Side-chain replacements in a minibinder against a fish C1q domain

The target was a C1q domain-containing protein from Percomorphaceae, a group of fishes, and the sequence used may be one domain of it. The site consisted mostly of loops, bordered by a few strand residues. All structures and binding outcomes described here were model outputs, and none was measured.

Target sequence: FNSNKVAFGASISIGDNIGPFNTHTTLVYKKVYVNTGSFNVGTGIFTAPVKGVYYFSFSGHNISSKPMGLQLMKNGQQMVTVYNHVAGRRHETATNGMTLQLEVGDQVYMRLFQNTWVFDNENDHSTFIGHLLFPL

Starting binder, 82 residues: SFSEEEKKKAIEELIKFVVEFFKEGKDEDSKEDLKQKLKYYFKAIGPDLVEEFLEEVIKEFPNEELIEIVKEVVEEFMEENQ

Computed backbone of the complex, before any changes:
């Protein structure tokens, strides 16, 4: 019963651009709306507490004078991606998501592509959420 | 708000990330990249935990070069957040 209440929702919320970095970099999310205990704020990693089917969604925002590349990761493997190429100076938001079957202990997190950047401020443009749909 | 136990776990796991980044490269570009990553992470965890993070890095990975990098970024971060 209670072990099936699994959810988190967070935004970067640092008031700055993140990156570009020379290597892929795990994103850490400062502001937490919901965390039932499976999302590590210090590392940005969600660890599945039960076997089940989960939904994840993420959003990223930047000024398109540099590219934005965001990957949903599972145990070091790339799942789904947002990649916005250079497009002048437009402010762009892109969103993607995926339903994933996870085992206990599977790790899900966001990765910023090397040589790309993402932005957030207190308006929470760049977010990461996840929750259990049902256990298996 | 997190318990003291939750904060300590978060710091320990973040140290693992930082150590991995440090091992990726030792040239000047890699060191500068690590400094920029540390600045981002420090903004995310906040000034209250940055001093504890430094103490834990010294205990868990007593590498002189890494500690010097982390100390430099801590000083810069703390000056900006007076």
């Amino acid at each position: 019963f209670n072990s099936n209440k699994v959810a988190f929702g967070a935004s970067i919320s640092i008031g700055d651009n993140i990156g570009p970095f020379n290597t892929h970099t795990t994103l850490v999310y400062k502001k937490v709306y919901v965390n039932t205990g499976s999302f590590n704020v210090g590392t940005g990693i969600f660890t599945a507490p039960v076997k089940g089917v989960y939904y994840f969604s993420f959003s990223g925002h930047n000024i398109s004078s540099k590219p934005m590349g965001l990957q949903l990761m599972k145990n070091g493997q790339q799942m789904v991606t947002v990649y916005n190429h250079v497009a002048g100076r437009r402010h762009e938001t892109a969103t993607n998501g995926m339903t994933l079957q996870l085992e206990v202990g599977d790790q899900v997190y966001m990765r910023l592509f090397q040589n790309t950047w993402v932005f957030d401020n207190e308006n929470d443009h760049s977010t990461f959420i996840g929750h259990l749909l049902f256990p298996l | 708000s997190f318990s003291e136990e939750e904060k300590k776990k978060a710091i320990e796991e973040l140290i693992k990330f930082v150590v991995e980044f440090f091992k990726e490269g030792k040239d000047e570009d890699s060191k500068e990249d690590l400094k920029q990553k540390l600045k981002y992470y420090f903004k995310a965890i906040g000034p209250d935990l940055v001093e504890e993070f430094l103490e834990e890095v010294i205990k868990e990975f007593p590498n002189e070069e890494l500690i010097e990098i982390v100390k430099e970024v801590v000083e810069e971060f703390m000056e900006e957040n007076q």

The starting binder met the site mainly through two helices. Helix 1 lay along target T26, G42 and T43, while helix 2 covered the loop around target F21 and a hydrophobic patch including I14, I18, L27 and V28. Each design was made from, and compared with, the best so far, called the reference. All replacements were in the binder.

With F2→L/E24→K, computed binding went up. Binder L2, in the N-terminal loop, kept the phenylalanine's contact with target V41 and added G42, and binder I45 now packed against target V28. K24 in helix 1 only grazed target N22 and T23. A closer fit of the flexible leucine may have helped, although neither replacement was tested alone. This design became the reference.

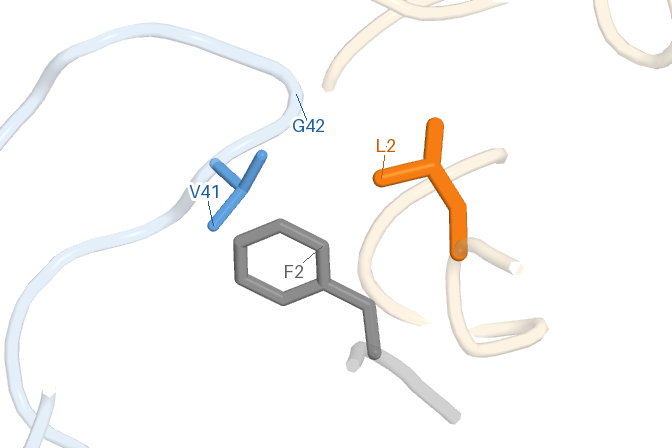
F2→L beside target V41 and G42, with the old binder laid onto the new pose, the old side chain gray, the new one orange and target residues blue. These views use one predicted model apiece and draw its polar contacts as dashes; only those that persist from model to model count as bonds in the text.

F17→P/E20→D/Q36→I/A44→K was predicted to be very harmful, and no reliable pose emerged. In the reference, binder F17, Q36 and A44 rested on target T25, F21 and V28, respectively, and binder E20 hydrogen-bonded to target T23. Proline could have disrupted helix 1, and aspartate may have been too short to reach T23.

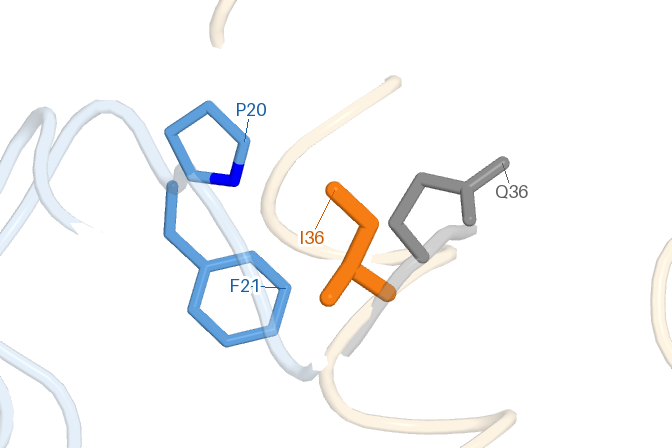
Q36→I near target P20 and F21, with the variant laid onto the earlier pose.

Computed binding went down sharply for K9→Y/A10→P/E13→I/Q36→H. The new side chains kept their predecessors' target neighbors: position 9 loosely near N40 and T43, 10 on G42, 13 on T43 and 36 on F21. However, binder L2 and I45 lost their contacts. Proline, which cannot donate a helical backbone hydrogen bond, may have distorted the start of helix 1.

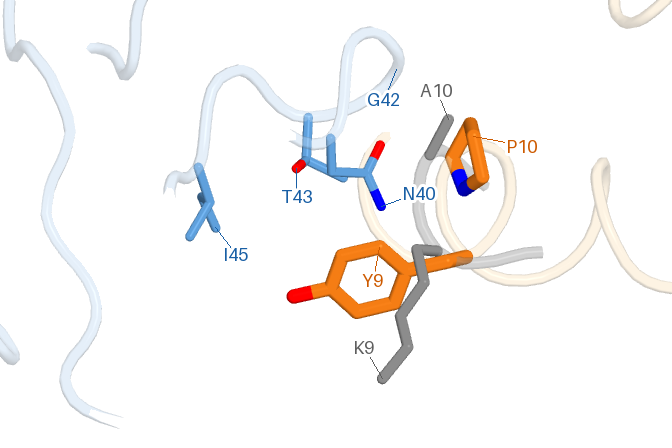
A10→P and K9→Y near target N40, G42, T43 and I45.

The design with E13→R/F17→L/E20→Q/A44→S was expected to be a weaker binder. R13 added a hydrogen bond to the backbone of target T43, but L17 and Q20 no longer held target T25 and T23. S44 stayed on target V28, which binder I45 left. The losses apparently outweighed the new bond.

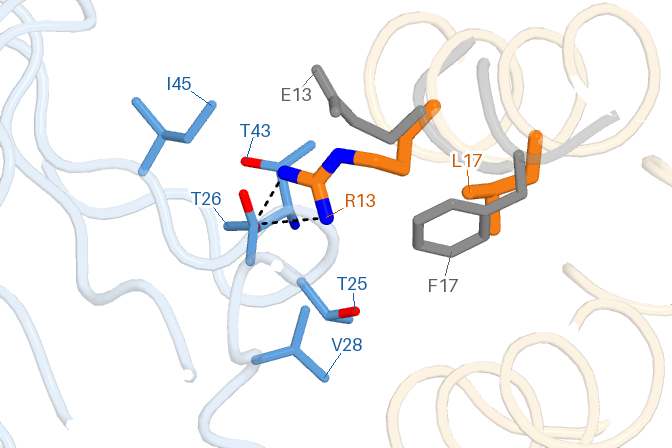
E13→R and F17→L with target T25, T26, V28, T43 and I45.

D33→I/Q36→I, both in helix 2, sent computed binding far down and left the pose uncertain. Both original residues had packed on target F21, and D33 had also hydrogen-bonded to the backbone of target N22. Isoleucine has no side-chain hydrogen-bonding group, and its β-branched shape may have fitted poorly against this loop.

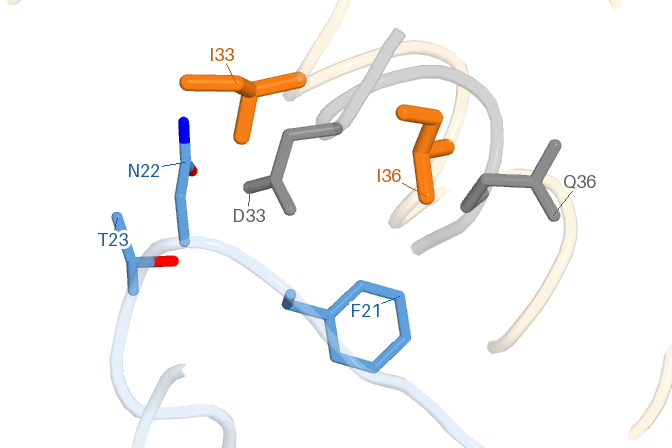
D33→I and Q36→I beside target F21, N22 and T23.

K9→E/K39→R was predicted to be helpful. Where lysine had only brushed target N40 and T43, binder E9 formed a hydrogen bond to N40. Position 39 had no lasting target contact before or after, and binder I45 lost its packing on target V28. The new bond, a natural pairing of carboxylate and amide, was the likeliest source of the gain. This design became the reference.

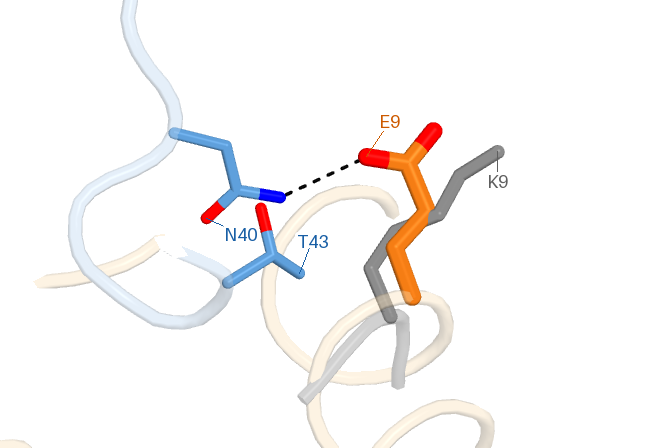
K9→E near target N40 and T43.

For E6→Q/A44→L, computed binding went down steeply, with no dependable pose. Binder E6 had packed on target N40, and A44 on target V28. Leucine may have been too long for the space at the end of helix 2, though removing the charge at position 6 could also have mattered.

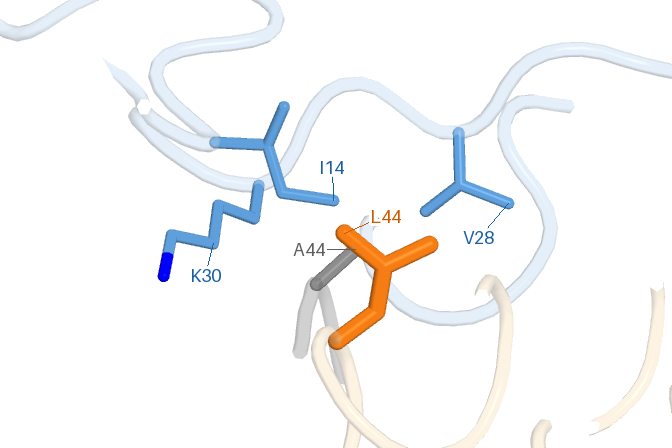
A44→L with target I14, V28 and K30.

L2→A/F17→K/Y40→V/Y41→L was expected to give a much weaker binder, which could not be placed reliably. Binder Y40 had covered target I14, I18, F21, L27 and V28, and binder Y41 had packed on V28 and hydrogen-bonded to the backbone of target T26. Binder L2 and F17 had lain on target V41 and T25. Losing three aromatic rings and a leucine probably removed much of the buried surface.

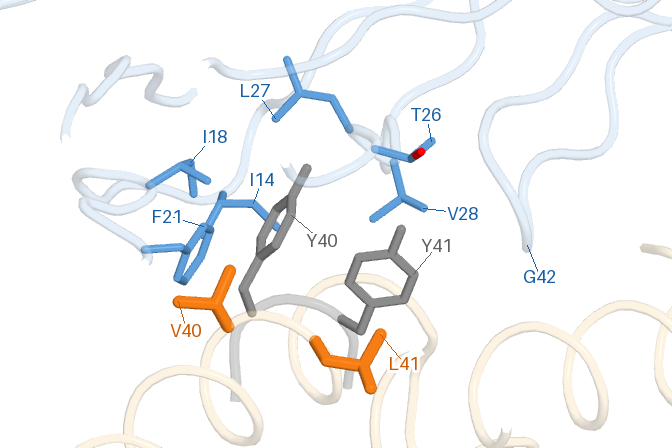
Y40→V and Y41→L among target I14, I18, F21, T26, L27 and V28, with the variant laid onto the earlier pose.

D29→N/Y40→F was predicted to be harmless, leaving computed binding about level. Binder position 29 remained at the fringe of target N22. F40 kept all of the tyrosine's hydrophobic partners but lost its hydrogen bond to the backbone of target V28, suggesting that the ring mattered more than the hydroxyl. The reference was retained.

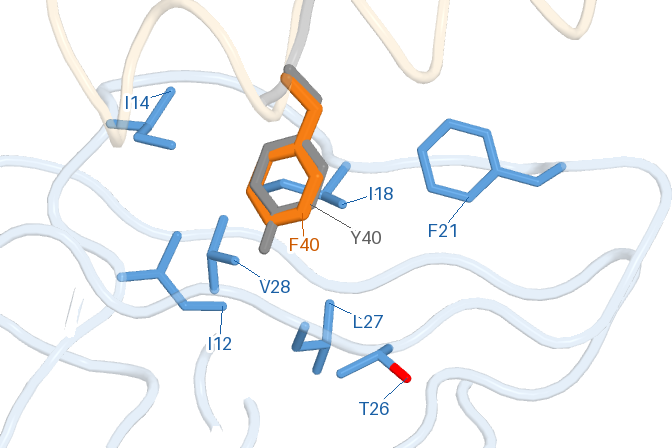
Y40→F among target I14, I18, F21, L27 and V28.

A large fall in computed binding followed E6→Q/E13→Q/Y40→K/A44→V, and the pose was unresolved. The two glutamates had packed on target N40 and T43, and the alanine on target V28. Lysine at binder position 40 was the most plausible cause, since it put a charge where a ring had filled the hydrophobic patch.

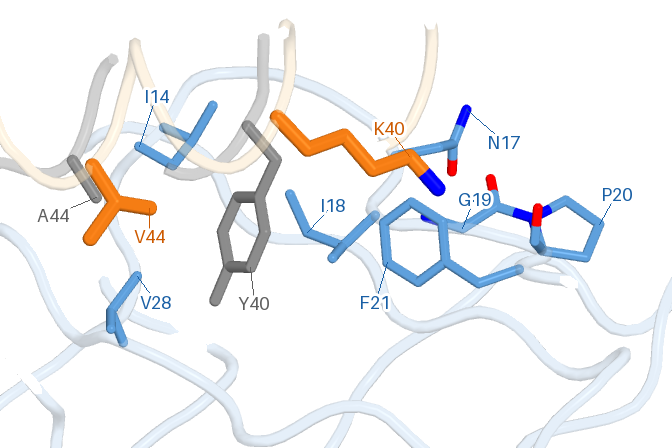
Y40→K and A44→V near target I14, I18, F21 and V28, with the variant laid onto the earlier pose.

D33→T/A44→V was predicted to be strongly harmful. T33 hydrogen-bonded to target N22 but lost the aspartate's backbone bond there and its packing on target F21. V44 reached target K30 as well as V28, and binder K37 gained contacts with target H24 and T25. In helix 1, however, E6, F17 and E20 each lost an interaction. The branched threonine may have unsettled the fit, despite the wider reach of valine.

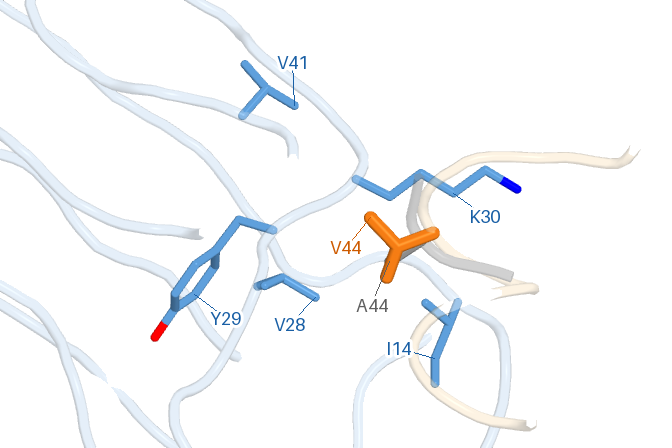
A44→V with target I14, V28, Y29, K30 and V41.

E9→D/Q36→D made for a much weaker expected binder. D9, one methylene shorter than glutamate, lost the hydrogen bond to target N40. D36 still packed on target F21, but placed a charge beside its ring. Either could have been costly, and aspartate also favors helices less than both original residues.

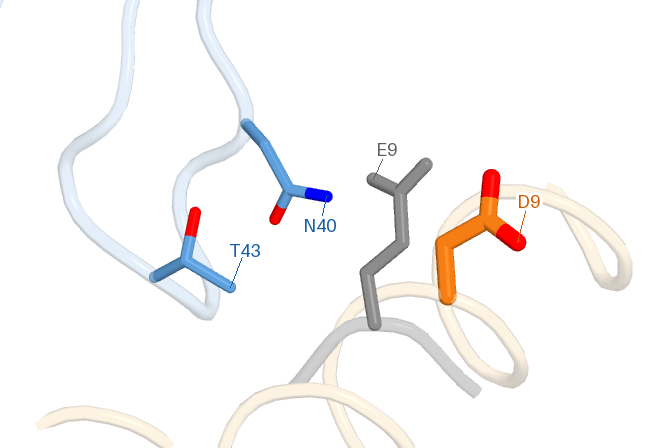
E9→D near target N40 and T43.

Computed binding went far down with E9→A/F17→V/D33→M/Y41→K, and the binder adopted a different pose. A9 and V17 had no lasting contacts. M33 lay on target S13, I14 and K30 instead of F21 and N22, while K41 formed a salt bridge with target D16 in place of the tyrosine's contacts with T26 and V28. Too few anchors seemed to remain to hold the original orientation.

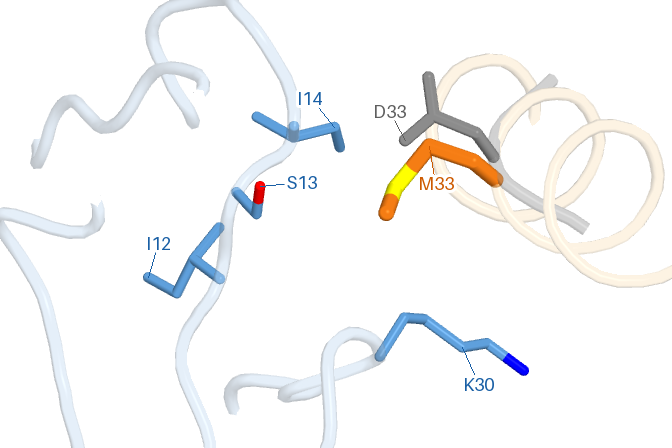
D33→M near target I12, S13, I14 and K30, with the old binder laid onto the new pose.

E9→Q/E20→R/K37→Q/A44→L was also predicted to be very harmful and yielded no trustworthy pose. Binder E9 had hydrogen-bonded to target N40, and binder E20 and K37 both to target T23. K37 had also lain on target F21. Changing all three donors and acceptors probably disturbed these bonds, while L44 may again have crowded target V28.

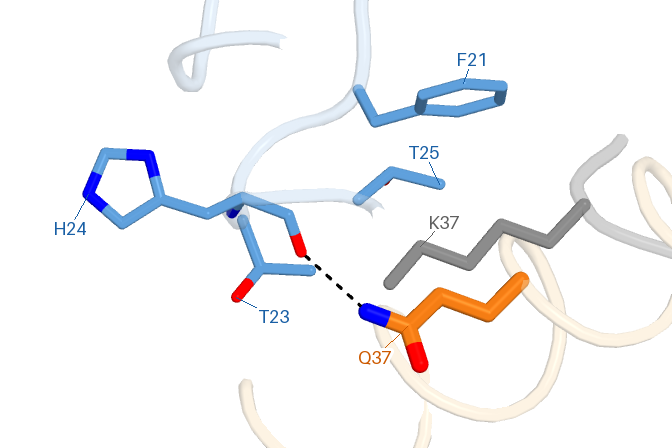
K37→Q beside target F21, T23, H24 and T25.

With E5→K/D33→T/K37→I/K43→S, computed binding went down. Position 5 stayed clear of the target. T33 and I37 kept some packing but lost the hydrogen bonds to target N22 and T23, and S43 gave up the salt bridge with target D16 and the contact with I14. Binder F17 and E20 also disengaged. New packing by binder E13, F21 and Y40 apparently did not make up for the missing polar interactions.

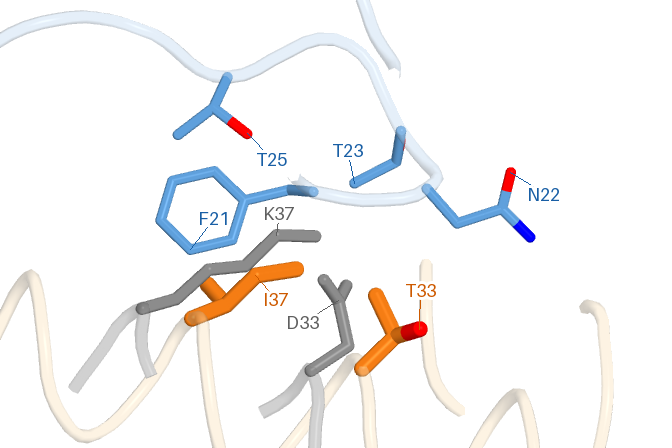
D33→T and K37→I with target F21, N22, T23 and T25.

The E6→S/E9→L design was expected to be a far weaker binder. S6 no longer reached target N40, and L9 brushed it without a hydrogen bond. Further along helix 1, E20 lost target T23 and F17 moved from target T25 to T26, while K37 in helix 2 picked up T25. The two glutamates may therefore have helped to position the whole first helix.

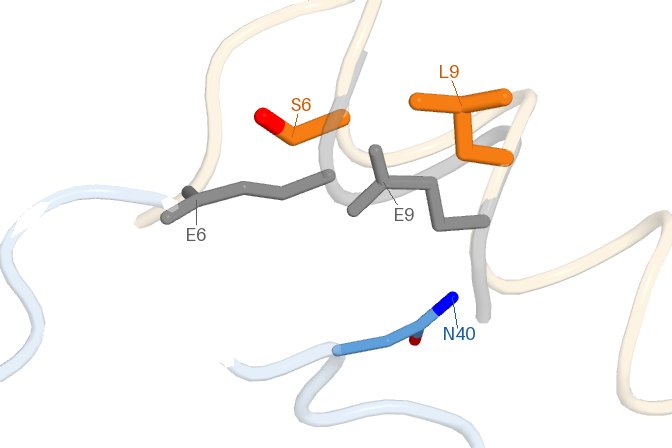
E9→L and E6→S near target N40, with the old binder laid onto the new pose.

K37→I/Y41→H lowered computed binding greatly. I37 stayed on target F21 but could not hydrogen-bond to T23. The smaller H41 only skimmed target T26 and V28, losing the tyrosine's backbone bond. Binder F17 and F21 took over from E20 in packing on target T23, and binder D33 left target F21. Added nonpolar contact again seemed a poor substitute for hydrogen bonds.

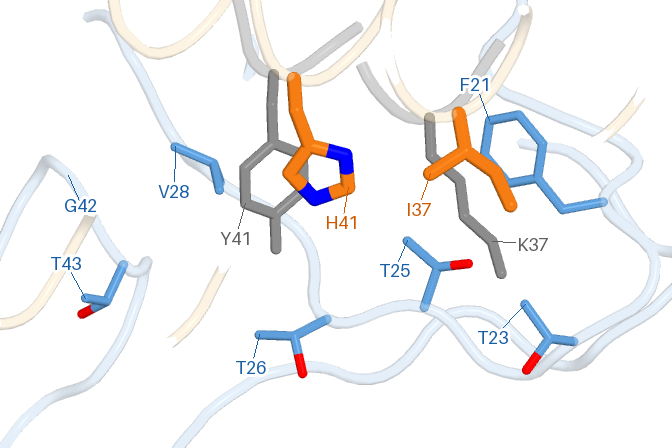
Y41→H and K37→I with target F21, T23, T25, T26 and V28.

F21→Y/S30→N/D33→N/A44→V was predicted to be helpful. Binder position 21 remained out of contact. N30 made a new hydrogen bond to target N22, and N33 added another while keeping all of the aspartate's interactions. V44 extended its packing from target V28 to Y29 and K30. Binder K24 settled on target T23, and binder K37 packed on and bonded to target T25. Amides both donate and accept hydrogen bonds, which likely suited N22, but no replacement was isolated, and V44 had also appeared in two much weaker predictions. This design became the reference.

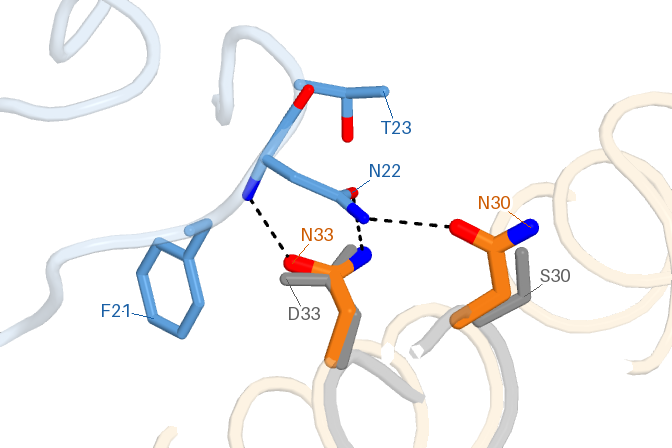
D33→N and S30→N beside target F21, N22 and T23.

Computed binding went down heavily for K37→I/Y40→M. I37 kept its packing but lost the hydrogen bonds to target T23 and T25. M40 touched only target I18 and F21, giving up I14, L27 and V28. Binder E20 and K24 left target T23, though binder F17 reached it and Y21 engaged target N22. A flexible chain apparently covered the patch less well than a ring.

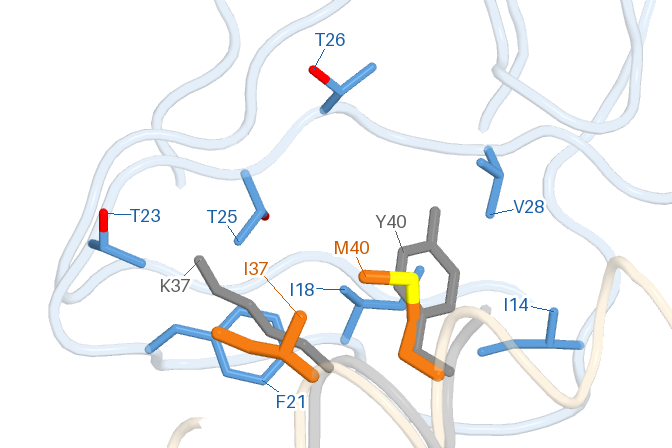
Y40→M and K37→I with target I14, I18, F21, T23, T25, T26 and V28.

The best design overall carried F2→L/K9→E/F21→Y/E24→K/S30→N/D33→N/K39→R/A44→V. It was expected to be a much stronger binder than the starting design, and its interface was predicted with confidence.

Final sequence: SLSEEEKKEAIEELIKFVVEYFKKGKDEDNKENLKQKLRYYFKVIGPDLVEEFLEEVIKEFPNEELIEIVKEVVEEFMEENQ

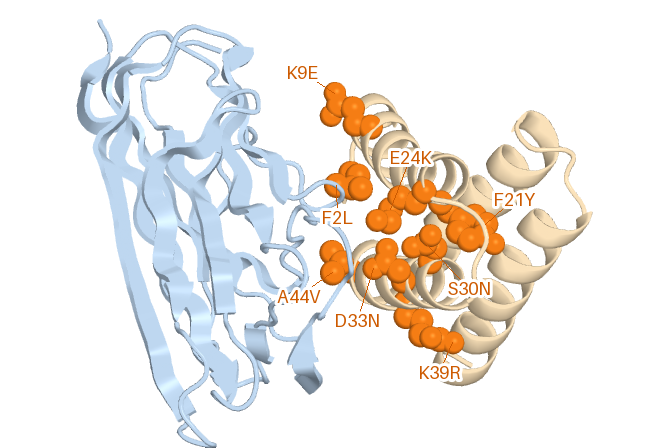
The final complex, with the target pale blue, the binder pale orange and side chains that differ from the start shown as orange spheres.

Because replacements always came in groups, preferences at single positions remained inferences. The predictions favored an aromatic ring at binder position 40, tyrosine or phenylalanine, over target I14, I18, F21, L27 and V28, with Y41 alongside to bond to the target T26 backbone. Around this core they favored polar side chains of suitable reach: asparagines at 30 and 33 for target N22, glutamine at 36 against target F21, lysine at 37 for target T23 and T25, and lysine at 43 for target D16. In helix 1, the favored residues were glutamates at 6 and 9 for target N40, at 13 for T43 and at 20 for T23, with A10 against target G42 and F17 retained. Position 44 suited a compact nonpolar residue, alanine or, in the company of the asparagines, valine. The predictions disfavored designs with proline in helix 1, a nonaromatic residue at 40, a long side chain at 44, a shortened one at 9, or hydrophobic residues in place of the hydrogen-bonding groups at 33 and 37.